# Swapping side chains on a minibinder for GreA

The starting design is a helical minibinder of 94 residues, set against the transcription elongation factor GreA from Verrucomicrobiota, or possibly one domain of it. All structures and changes in binding described here come from computation, not experiment.

Target sequence: MDKQALRQAILFALENELTLIAEAANTARDEATNEESRAEDRFDMRSQSAAYLAAGQAKLAGELQAAIAAYRSMPLRAFDVGEPVAIGALVTLETKGKRTLYFFGPQHGGIEVKVGEVPVTVVTGASPLGRQLLGRRIGDSVNLPGRSGTAVPHQVITVA

Starting binder: SRWMEKLFEAMEEEKESNPEAWEKLFRVALFLSEDQFERAIGIIEIFKILRKKIRSKEEAEELLRRLKELARGSGLPKAIEEVLELLIEEEERR

Folding the sequences together gives this model.
């Protein structure tokens, strides 16, 4: 997989999210000042929406801008066989014969992108999966909670 | 971490009644930071408060549109919007 293409796909997604933050904030502001903002039912919905956006908007924008900067400056490299998962690693996990591809990114986990037709999900060390993946090697297992909360083992198949 | 407790509290009912939505949230939560997860759970709690007031399909569609705007304004992955879609679809069947 071409890591340069992967980085560009991630950057494109992050830049689109930054644009959408402004759109969502403007919509909430318009609805909060609109005469439709009345009565318990409608007022409650608008009040909670506006409060949520106002409380976190600047922090979210800053986090997103920091993530963009981090991906632009991140060194792209290949990982050798036996090298542990770290930032920049492309990791394949397998459970029950199904393989899923992850990219260990510096920030902003949960992004899903495609390079060609191959889906890749970003994971970071700040997430449950990422905390378990960091430092693992080919052949190691990580345990993810299943539907019941019971651990389901996943094998590390590749680290590239 | 308290991720599993918060997920179980927020979506306990959906584990049985809307397993597709529950599973999708559970899977995306594995990739979320604490801040992202808190925001996602908060939006779902807003949905649960407001769904009690839905009386028509038109109101359900408007709630969905506004919750998607909240998710985008909260810097959450698109998968959260998909969870919200599944939650609203189930509510429309009731």
């Amino acid at each position: 997989m071409d890591k340069q293409a992967l980085r560009q796909a991630i950057l494109f997604a992050l830049e689109n999210e930054l644009t959408l933050i402004a759109e969502a904030a403007n919509t909430a502001r318009d609805e909060a000042t609109n005469e439709e903002s009345r009565a318990e039912d409608r007022f409650d919905m608008r009040s909670q929406s506006a409060a949520y956006l106002a409380a976190g908007q600047a922090k979210l924008a800053g986090e997103l801008q920091a993530a963009i900067a981090a991906y632009r400056s991140m060194p792209l490299r290949a990982f050798d066989v036996g090298e542990p998962v770290a930032i920049g690693a492309l990791v394949t996990l397998e459970t029950k014969g199904k393989r899923t591809l992850y990219f260990f990114g510096p920030q902003h986990g949960g992004i899903e992108v495609k390079v060609g037709e191959v889906p890749v999900t970003v994971v970071t060390g700040a997430s449950p999966l990422g905390r378990q993946l960091l430092g693992r090697r080919i052949g190691d297992s990580v345990n993810l909670p299943g539907r019941s909360g019971t651990a389901v083992p996943h094998q590390v198949i590749t680290v590239a | 971490s308290r991720w599993m407790e918060k997920l179980f509290e927020a979506m306990e009912e959906e584990k049985e009644s809307n397993p597709e939505a529950w599973e999708k949230l559970f899977r995306v939560a594995l990739f979320l930071s604490e801040d992202q997860f808190e925001r996602a759970i908060g939006i779902i709690e807003i949905f649960k408060i407001l769904r009690k007031k839905i009386r028509s399909k038109e109101e359900a569609e408007e709630l969905l549109r506004r919750l998607k705007e909240l998710a985008r304004g909260s810097g959450l992955p698109k998968a959260i919007e998909e969870v919200l879609e599944l939650l609203i679809e189930e509510e429309e069947r009731r």

The binder's first two helices lie against the target's Pro128, Leu129 and the stretch from Pro145 to Arg147. Its third and fourth helices cover a helical face of the target that includes Met45, Tyr52 and Leu53, and its Asp35 and Arg39 form salt bridges with the target's Lys59 and Glu63. Each mutant is made from the best design so far, the incumbent, and compared with it.

## Trp22→Tyr/Gly42→Phe

Predicted affinity is lower for Trp22→Tyr/Gly42→Phe. In the starting design, Trp22 of helix 2 rests against the target's Arg147, and Gly42 of helix 3 grazes the target's Tyr52. The mutant has no reliable pose, so its contacts are unknown. A ring replacing glycine could crowd the interface, but the two swaps cannot be judged separately.

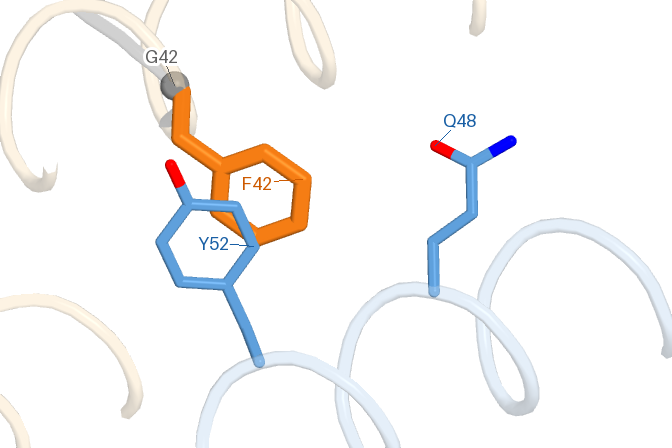
Gly42→Phe, with the mutant laid onto the earlier design's pose, shows the old side chain in gray, the new one in orange and the target's Gln48 and Tyr52 in blue. The close-ups each come from a single predicted structure, whose polar contacts are dashed; the text goes by what most predictions agree on, which may be fewer bonds.

## Leu30→Phe

Leu30→Phe comes out behind in the prediction. The leucine, in helix 2, makes backbone hydrogen bonds with the target's Ser127 and Leu129 and leans on Pro145. The mutant cannot be placed with confidence. Perhaps the larger ring keeps the backbone from approaching closely enough for those bonds.

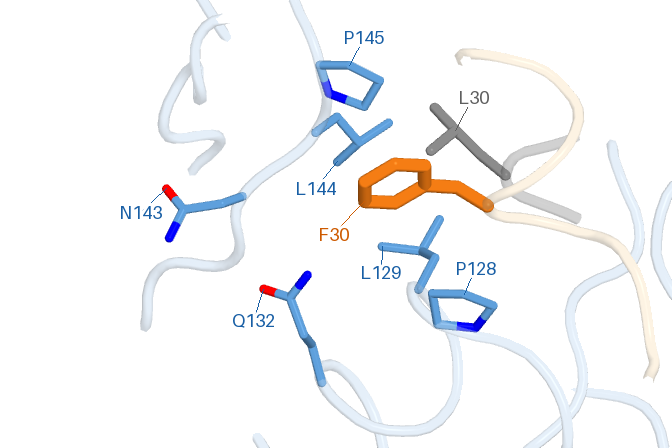
Leu30→Phe is shown near the target's Pro128, Leu129 and Pro145.

## Ser33→Asn/Ser74→Ala

The predicted effect of Ser33→Asn/Ser74→Ala is positive. At loop position 33, asparagine turns a faint contact with the target's Ala126 into real packing. In helix 4, Ala74 still brushes the target's Leu53 and Leu60, nonpolar neighbors that may suit a methyl group, but no longer reaches Tyr52.

Elsewhere, the binder's Lys53 and Glu59 gain a hydrogen bond and a salt bridge, respectively, with the target's Arg42, although its Arg55 also approaches that like charge. Some contacts lapse, including the binder's Trp3 with the target's Pro128. Neither swap can take the credit alone, and both pass into the new incumbent.

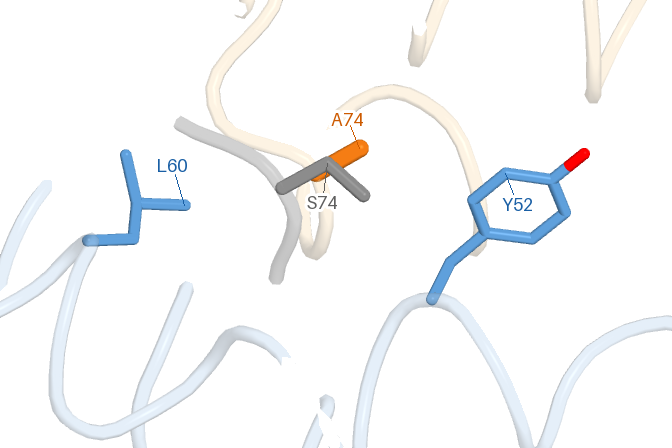
Ser74→Ala is shown with the target's Tyr52 and Leu60.

## Asp35→Tyr

With Asp35→Tyr, predicted affinity is much lower. The aspartate, in helix 3, pairs with the target's Lys59 while lying near the like charge of Glu63. No dependable pose emerges for the mutant. Giving up the salt bridge and adding a bulky ring probably costs more than any relief from repulsion.

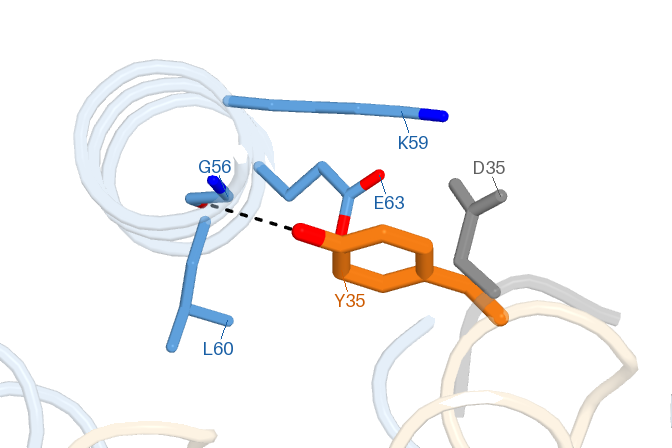
Asp35→Tyr is shown beside the target's Lys59, Leu60 and Glu63.

## Leu67→Phe

Leu67→Phe has a negative predicted effect. In helix 4, the leucine sits against the target's Met45, whereas phenylalanine only skims Ser49. The binder's Leu50 also loses the target's Phe43, and its Arg66 trades a salt bridge with Asp41 for one with Glu31. The rigid ring seems to fit this nonpolar patch less well than leucine.

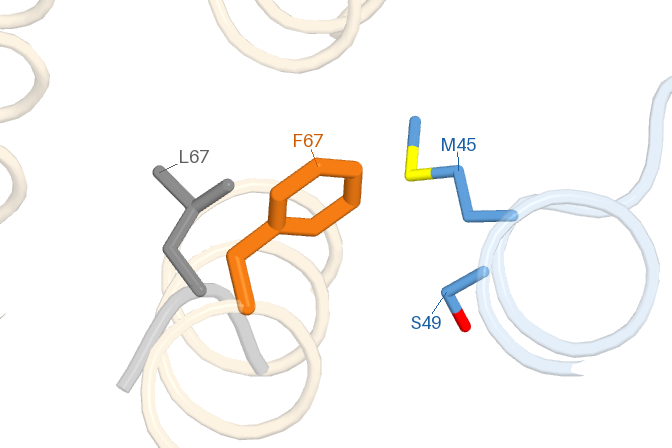
Leu67→Phe is shown with the target's Met45 and Ser49.

## Phe31→Ile

Phe31→Ile comes out ahead in the prediction. The phenylalanine, in helix 2, contacts the target's Tyr102, Gly110, Thr121, Val123 and Leu129, and isoleucine keeps only Gly110. That loss does not explain the result. Farther off, however, the binder's Lys53 gains a hydrogen bond to the backbone of the target's Phe43, and its Arg66 gains a salt bridge with Glu31. The smaller side chain may let the whole binder settle differently. Ile31 joins the incumbent.

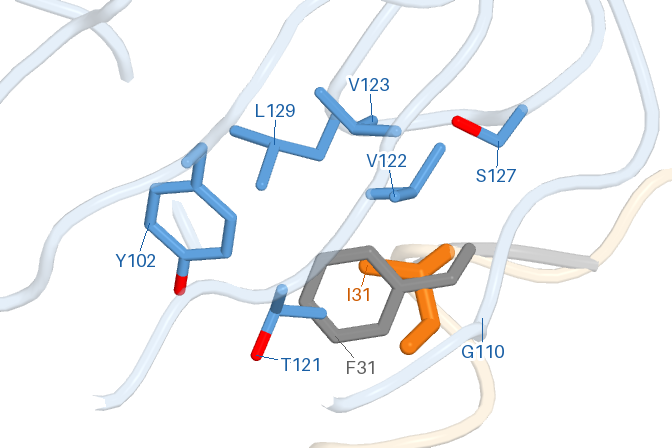
Phe31→Ile is shown among target residues including Tyr102, Gly110, Val123 and Leu129.

## Phe37→Tyr

Predicted affinity is lower after Phe37→Tyr in helix 3. Either ring lies against the target's Pro128, and the added hydroxyl finds no partner on the target. The cost may be indirect: the binder's Arg27 nears the target's Lys98, a like charge, its Glu23 leaves Arg147, and its Lys53 loses the hydrogen bond to Phe43.

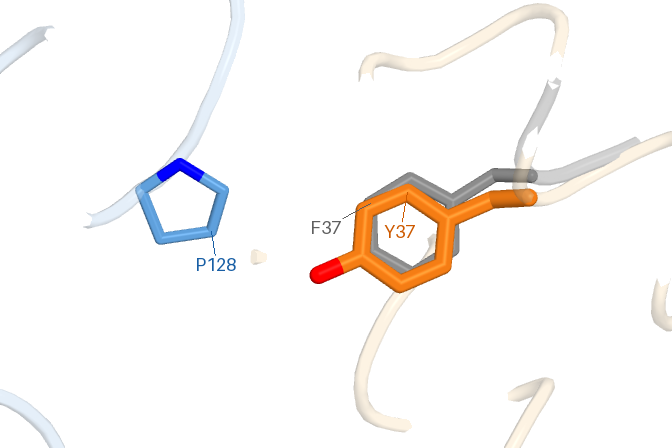
Phe37→Tyr is shown against the target's Pro128.

## Trp22→Phe

For Trp22→Phe, predicted affinity is higher. The smaller ring keeps the contact with the target's Arg147, and helix 1 joins in, with the binder's Trp3 meeting the target's Pro128 and Pro145 and its Met4 meeting Pro145. Meanwhile the binder's Phe37 leaves Pro128, and its Arg39 loses its bonds to the target's Tyr52 and Glu63.

Trimming the ring plausibly gives helix 1 room to approach the prolines. Tyrosine is also smaller than tryptophan, but it came with a second swap, so its own effect remains unknown. Phe22 is carried forward.

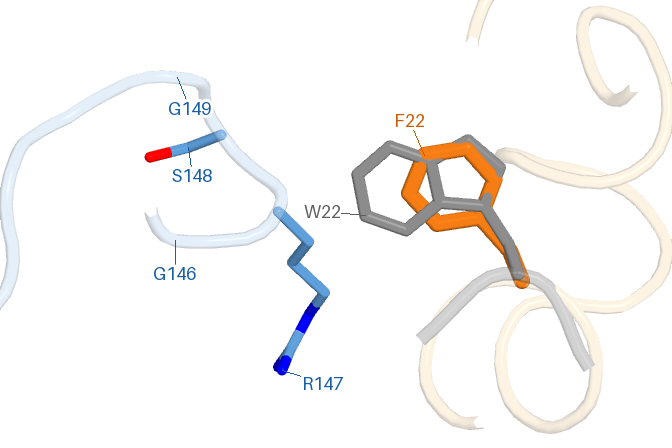
Trp22→Phe is shown near the target's Gly146, Arg147 and Ser148.

## Leu76→Arg

Leu76→Arg falls far behind in the prediction. This loop leucine only just reaches the target's Glu17, and arginine brushes Glu17 and Gly110 without forming a salt bridge. The binder's Pro77 loses the target's Gly110 and its Glu62 loses Phe43, though its Arg39 regains Glu63. The long, charged side chain may unsettle the loop; a nearby opposite charge does not guarantee a pairing.

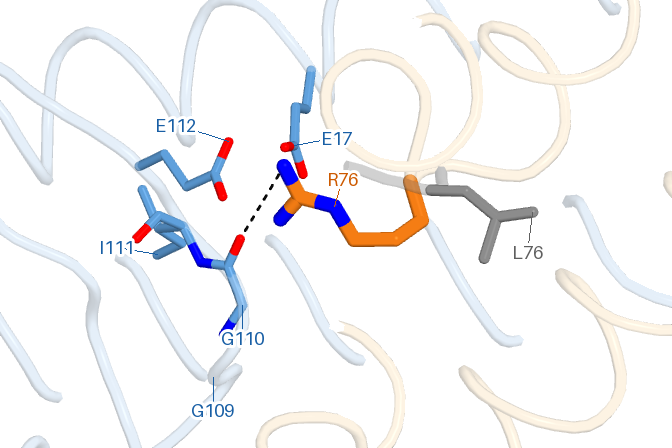
Leu76→Arg is shown with the target's Glu17, Gly109 and Gly110.

## Leu32→Met

The predicted effect is negative for Leu32→Met. At this loop position, both side chains make only glancing contact with the target's Ala126, Ser127 and Pro128. The binder's Trp3 loses the target's Pro145, while its Arg39 recovers the salt bridge with Glu63. Leucine's branched shape may help support the packing of helix 1.

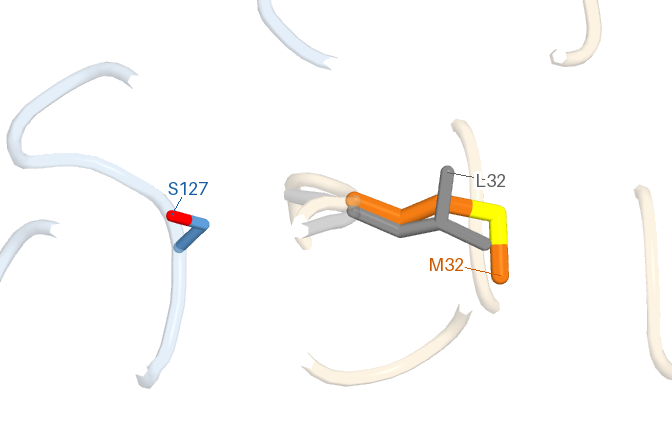
Leu32→Met is shown beside the target's Ser127.

## Ala29→Thr

Ala29→Thr gives a lower predicted affinity. Both residues lie at the fringe of the target's Pro128, yet the binder's Trp3 and Met4 lose Pro145 and its Phe22 loses Arg147. Threonine branches close to the backbone and suits helices less than alanine, so it may distort helix 2 and shift its neighbors.

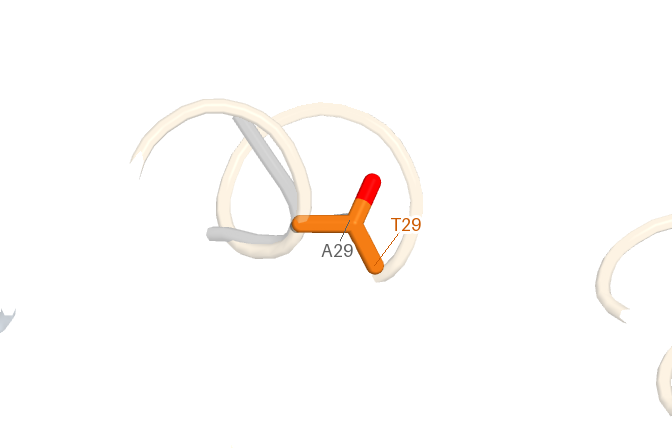
Ala29→Thr is shown alone, as no target residue is close enough to be drawn.

## Leu32→Trp

Leu32→Trp has a strongly negative predicted effect. Despite its size, tryptophan merely grazes the same target residues as leucine. The binder's Ile31 gains the target's Val123 and its Phe37 regains Pro128, but Trp3 and Met4 lose their hold on the prolines. Methionine here also cost helix 1 some packing, and the larger loss with tryptophan suggests that leucine's shape matters to that arrangement.

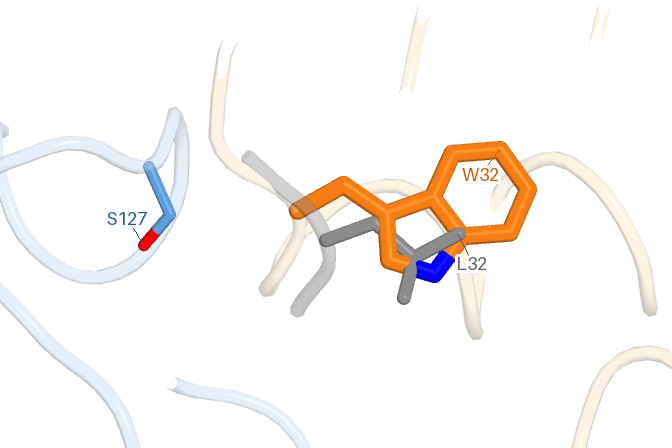
Leu32→Trp is shown next to the target's Ser127.

## Phe8→Leu/Leu63→Phe

The double mutant Phe8→Leu/Leu63→Phe comes out behind in the prediction. Position 8, in helix 1, stays marginally in touch with the target's Arg147. In helix 4, Leu63 rests on the target's Phe43, whereas phenylalanine finds no lasting contact. The binder's Glu62, Arg66 and Leu70 also lose the target's Phe43, Asp41 and Ser49, respectively. These losses point toward position 63, but neither swap is tested alone.

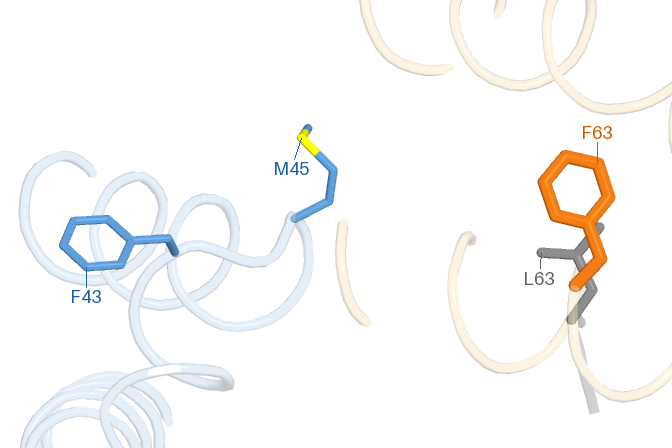
Leu63→Phe is shown with the target's Phe43 and Met45.

## Ala74→Met

Ala74→Met leaves predicted affinity essentially unchanged. Methionine reaches the target's Tyr52 in place of alanine's light contacts with Leu53 and Leu60. The binder's Leu67 gains the target's Met45, while its Glu62 loses Phe43. Gains and losses appear to cancel, and the incumbent keeps alanine.

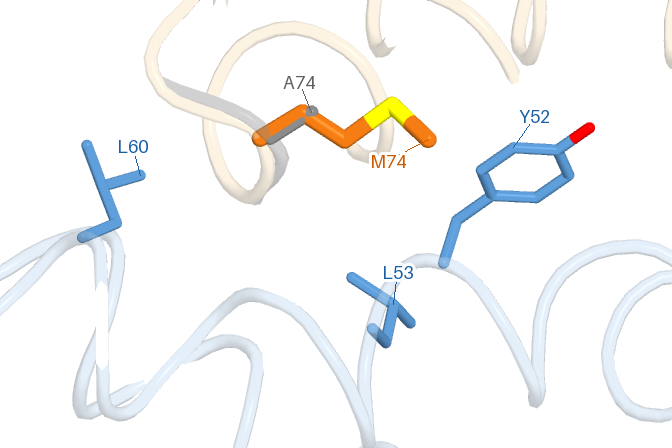
Ala74→Met is shown near the target's Tyr52, Leu53 and Leu60.

## Leu50→Asn

The predicted effect of Leu50→Asn is positive. The leucine, in helix 3, offers only nonpolar contact to the target's Phe43 and Met45. Asparagine still lies against Phe43 and adds hydrogen bonds to that residue's backbone and to Gln48. The binder's Ile46 and Leu67 take up contact with the target's Met45, though its Glu62 leaves Phe43. An amide likely suits this spot because it satisfies polar groups beside the hydrophobic patch. This mutant becomes the incumbent.

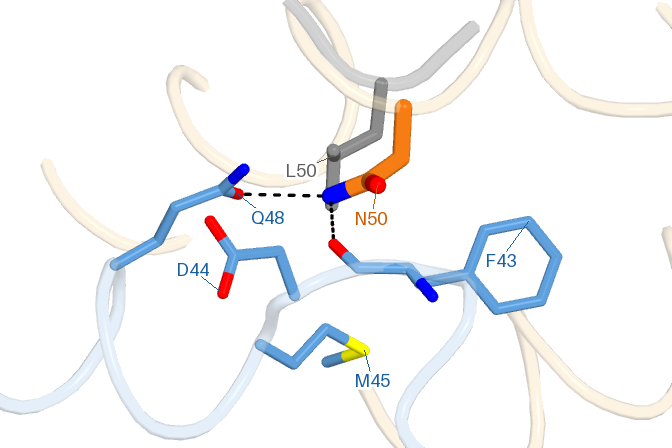
Leu50→Asn is shown with the target's Phe43, Met45 and Gln48.

## Arg55→Leu

With Arg55→Leu, predicted affinity is about the same. The binder's loop arginine sits near the like charge of the target's Arg42, and leucine replaces that with packing against the same residue. The repulsion may be weak, as it often is between charges exposed to water. Arg55 stays.

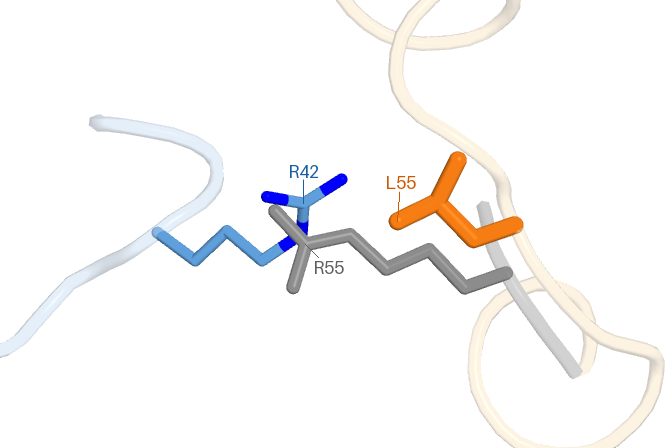
Arg55→Leu is shown beside the target's Arg42.

## The best design and what GreA wants

The best design carries Trp22→Phe/Phe31→Ile/Ser33→Asn/Leu50→Asn/Ser74→Ala. Its predicted affinity is much higher than that of the start, and its interface is modelled with confidence.

Final binder: SRWMEKLFEAMEEEKESNPEAFEKLFRVALILNEDQFERAIGIIEIFKINRKKIRSKEEAEELLRRLKELARGAGLPKAIEEVLELLIEEEERR

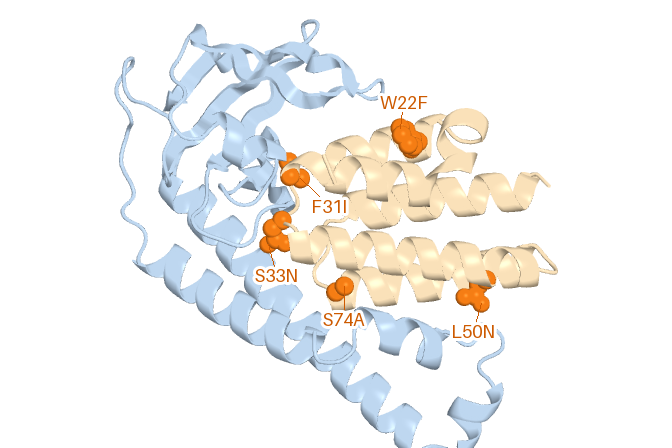
The whole final complex shows the target in pale blue, the binder in pale orange and the side chains that differ from the start as orange spheres.

The predictions favor a binder that covers two largely nonpolar patches. Around the target's Pro128, Pro145 and Arg147, the binder uses Trp3, Met4, Phe22, Phe26 and Leu30, whose backbone also bonds to the target's Leu129. Phenylalanine is preferred to tryptophan at 22, and isoleucine to phenylalanine at 31. Around the target's Phe43 and Met45, the binder relies on aliphatic side chains at 46, 63, 67 and 70.

Polar residues are favored where they have partners: the binder's Asn50 with the target's Gln48 and Phe43 backbone, and its Asp35 with Lys59. In the final model, the binder's Gln36, Lys53 and Arg66 also bond to the target's Gly109, Phe43 and Asp41, respectively. Asn33 and Ala74 are supported only as a pair, and positions 55 and 74 tolerate leucine and methionine, respectively.

The predictions argue against aromatic rings at binder positions 30, 32, 35 and 67, a hydroxyl on Phe37, and arginine at 76. They also favor keeping Ala29 and Leu32, which hardly meet the target but may position the residues that do.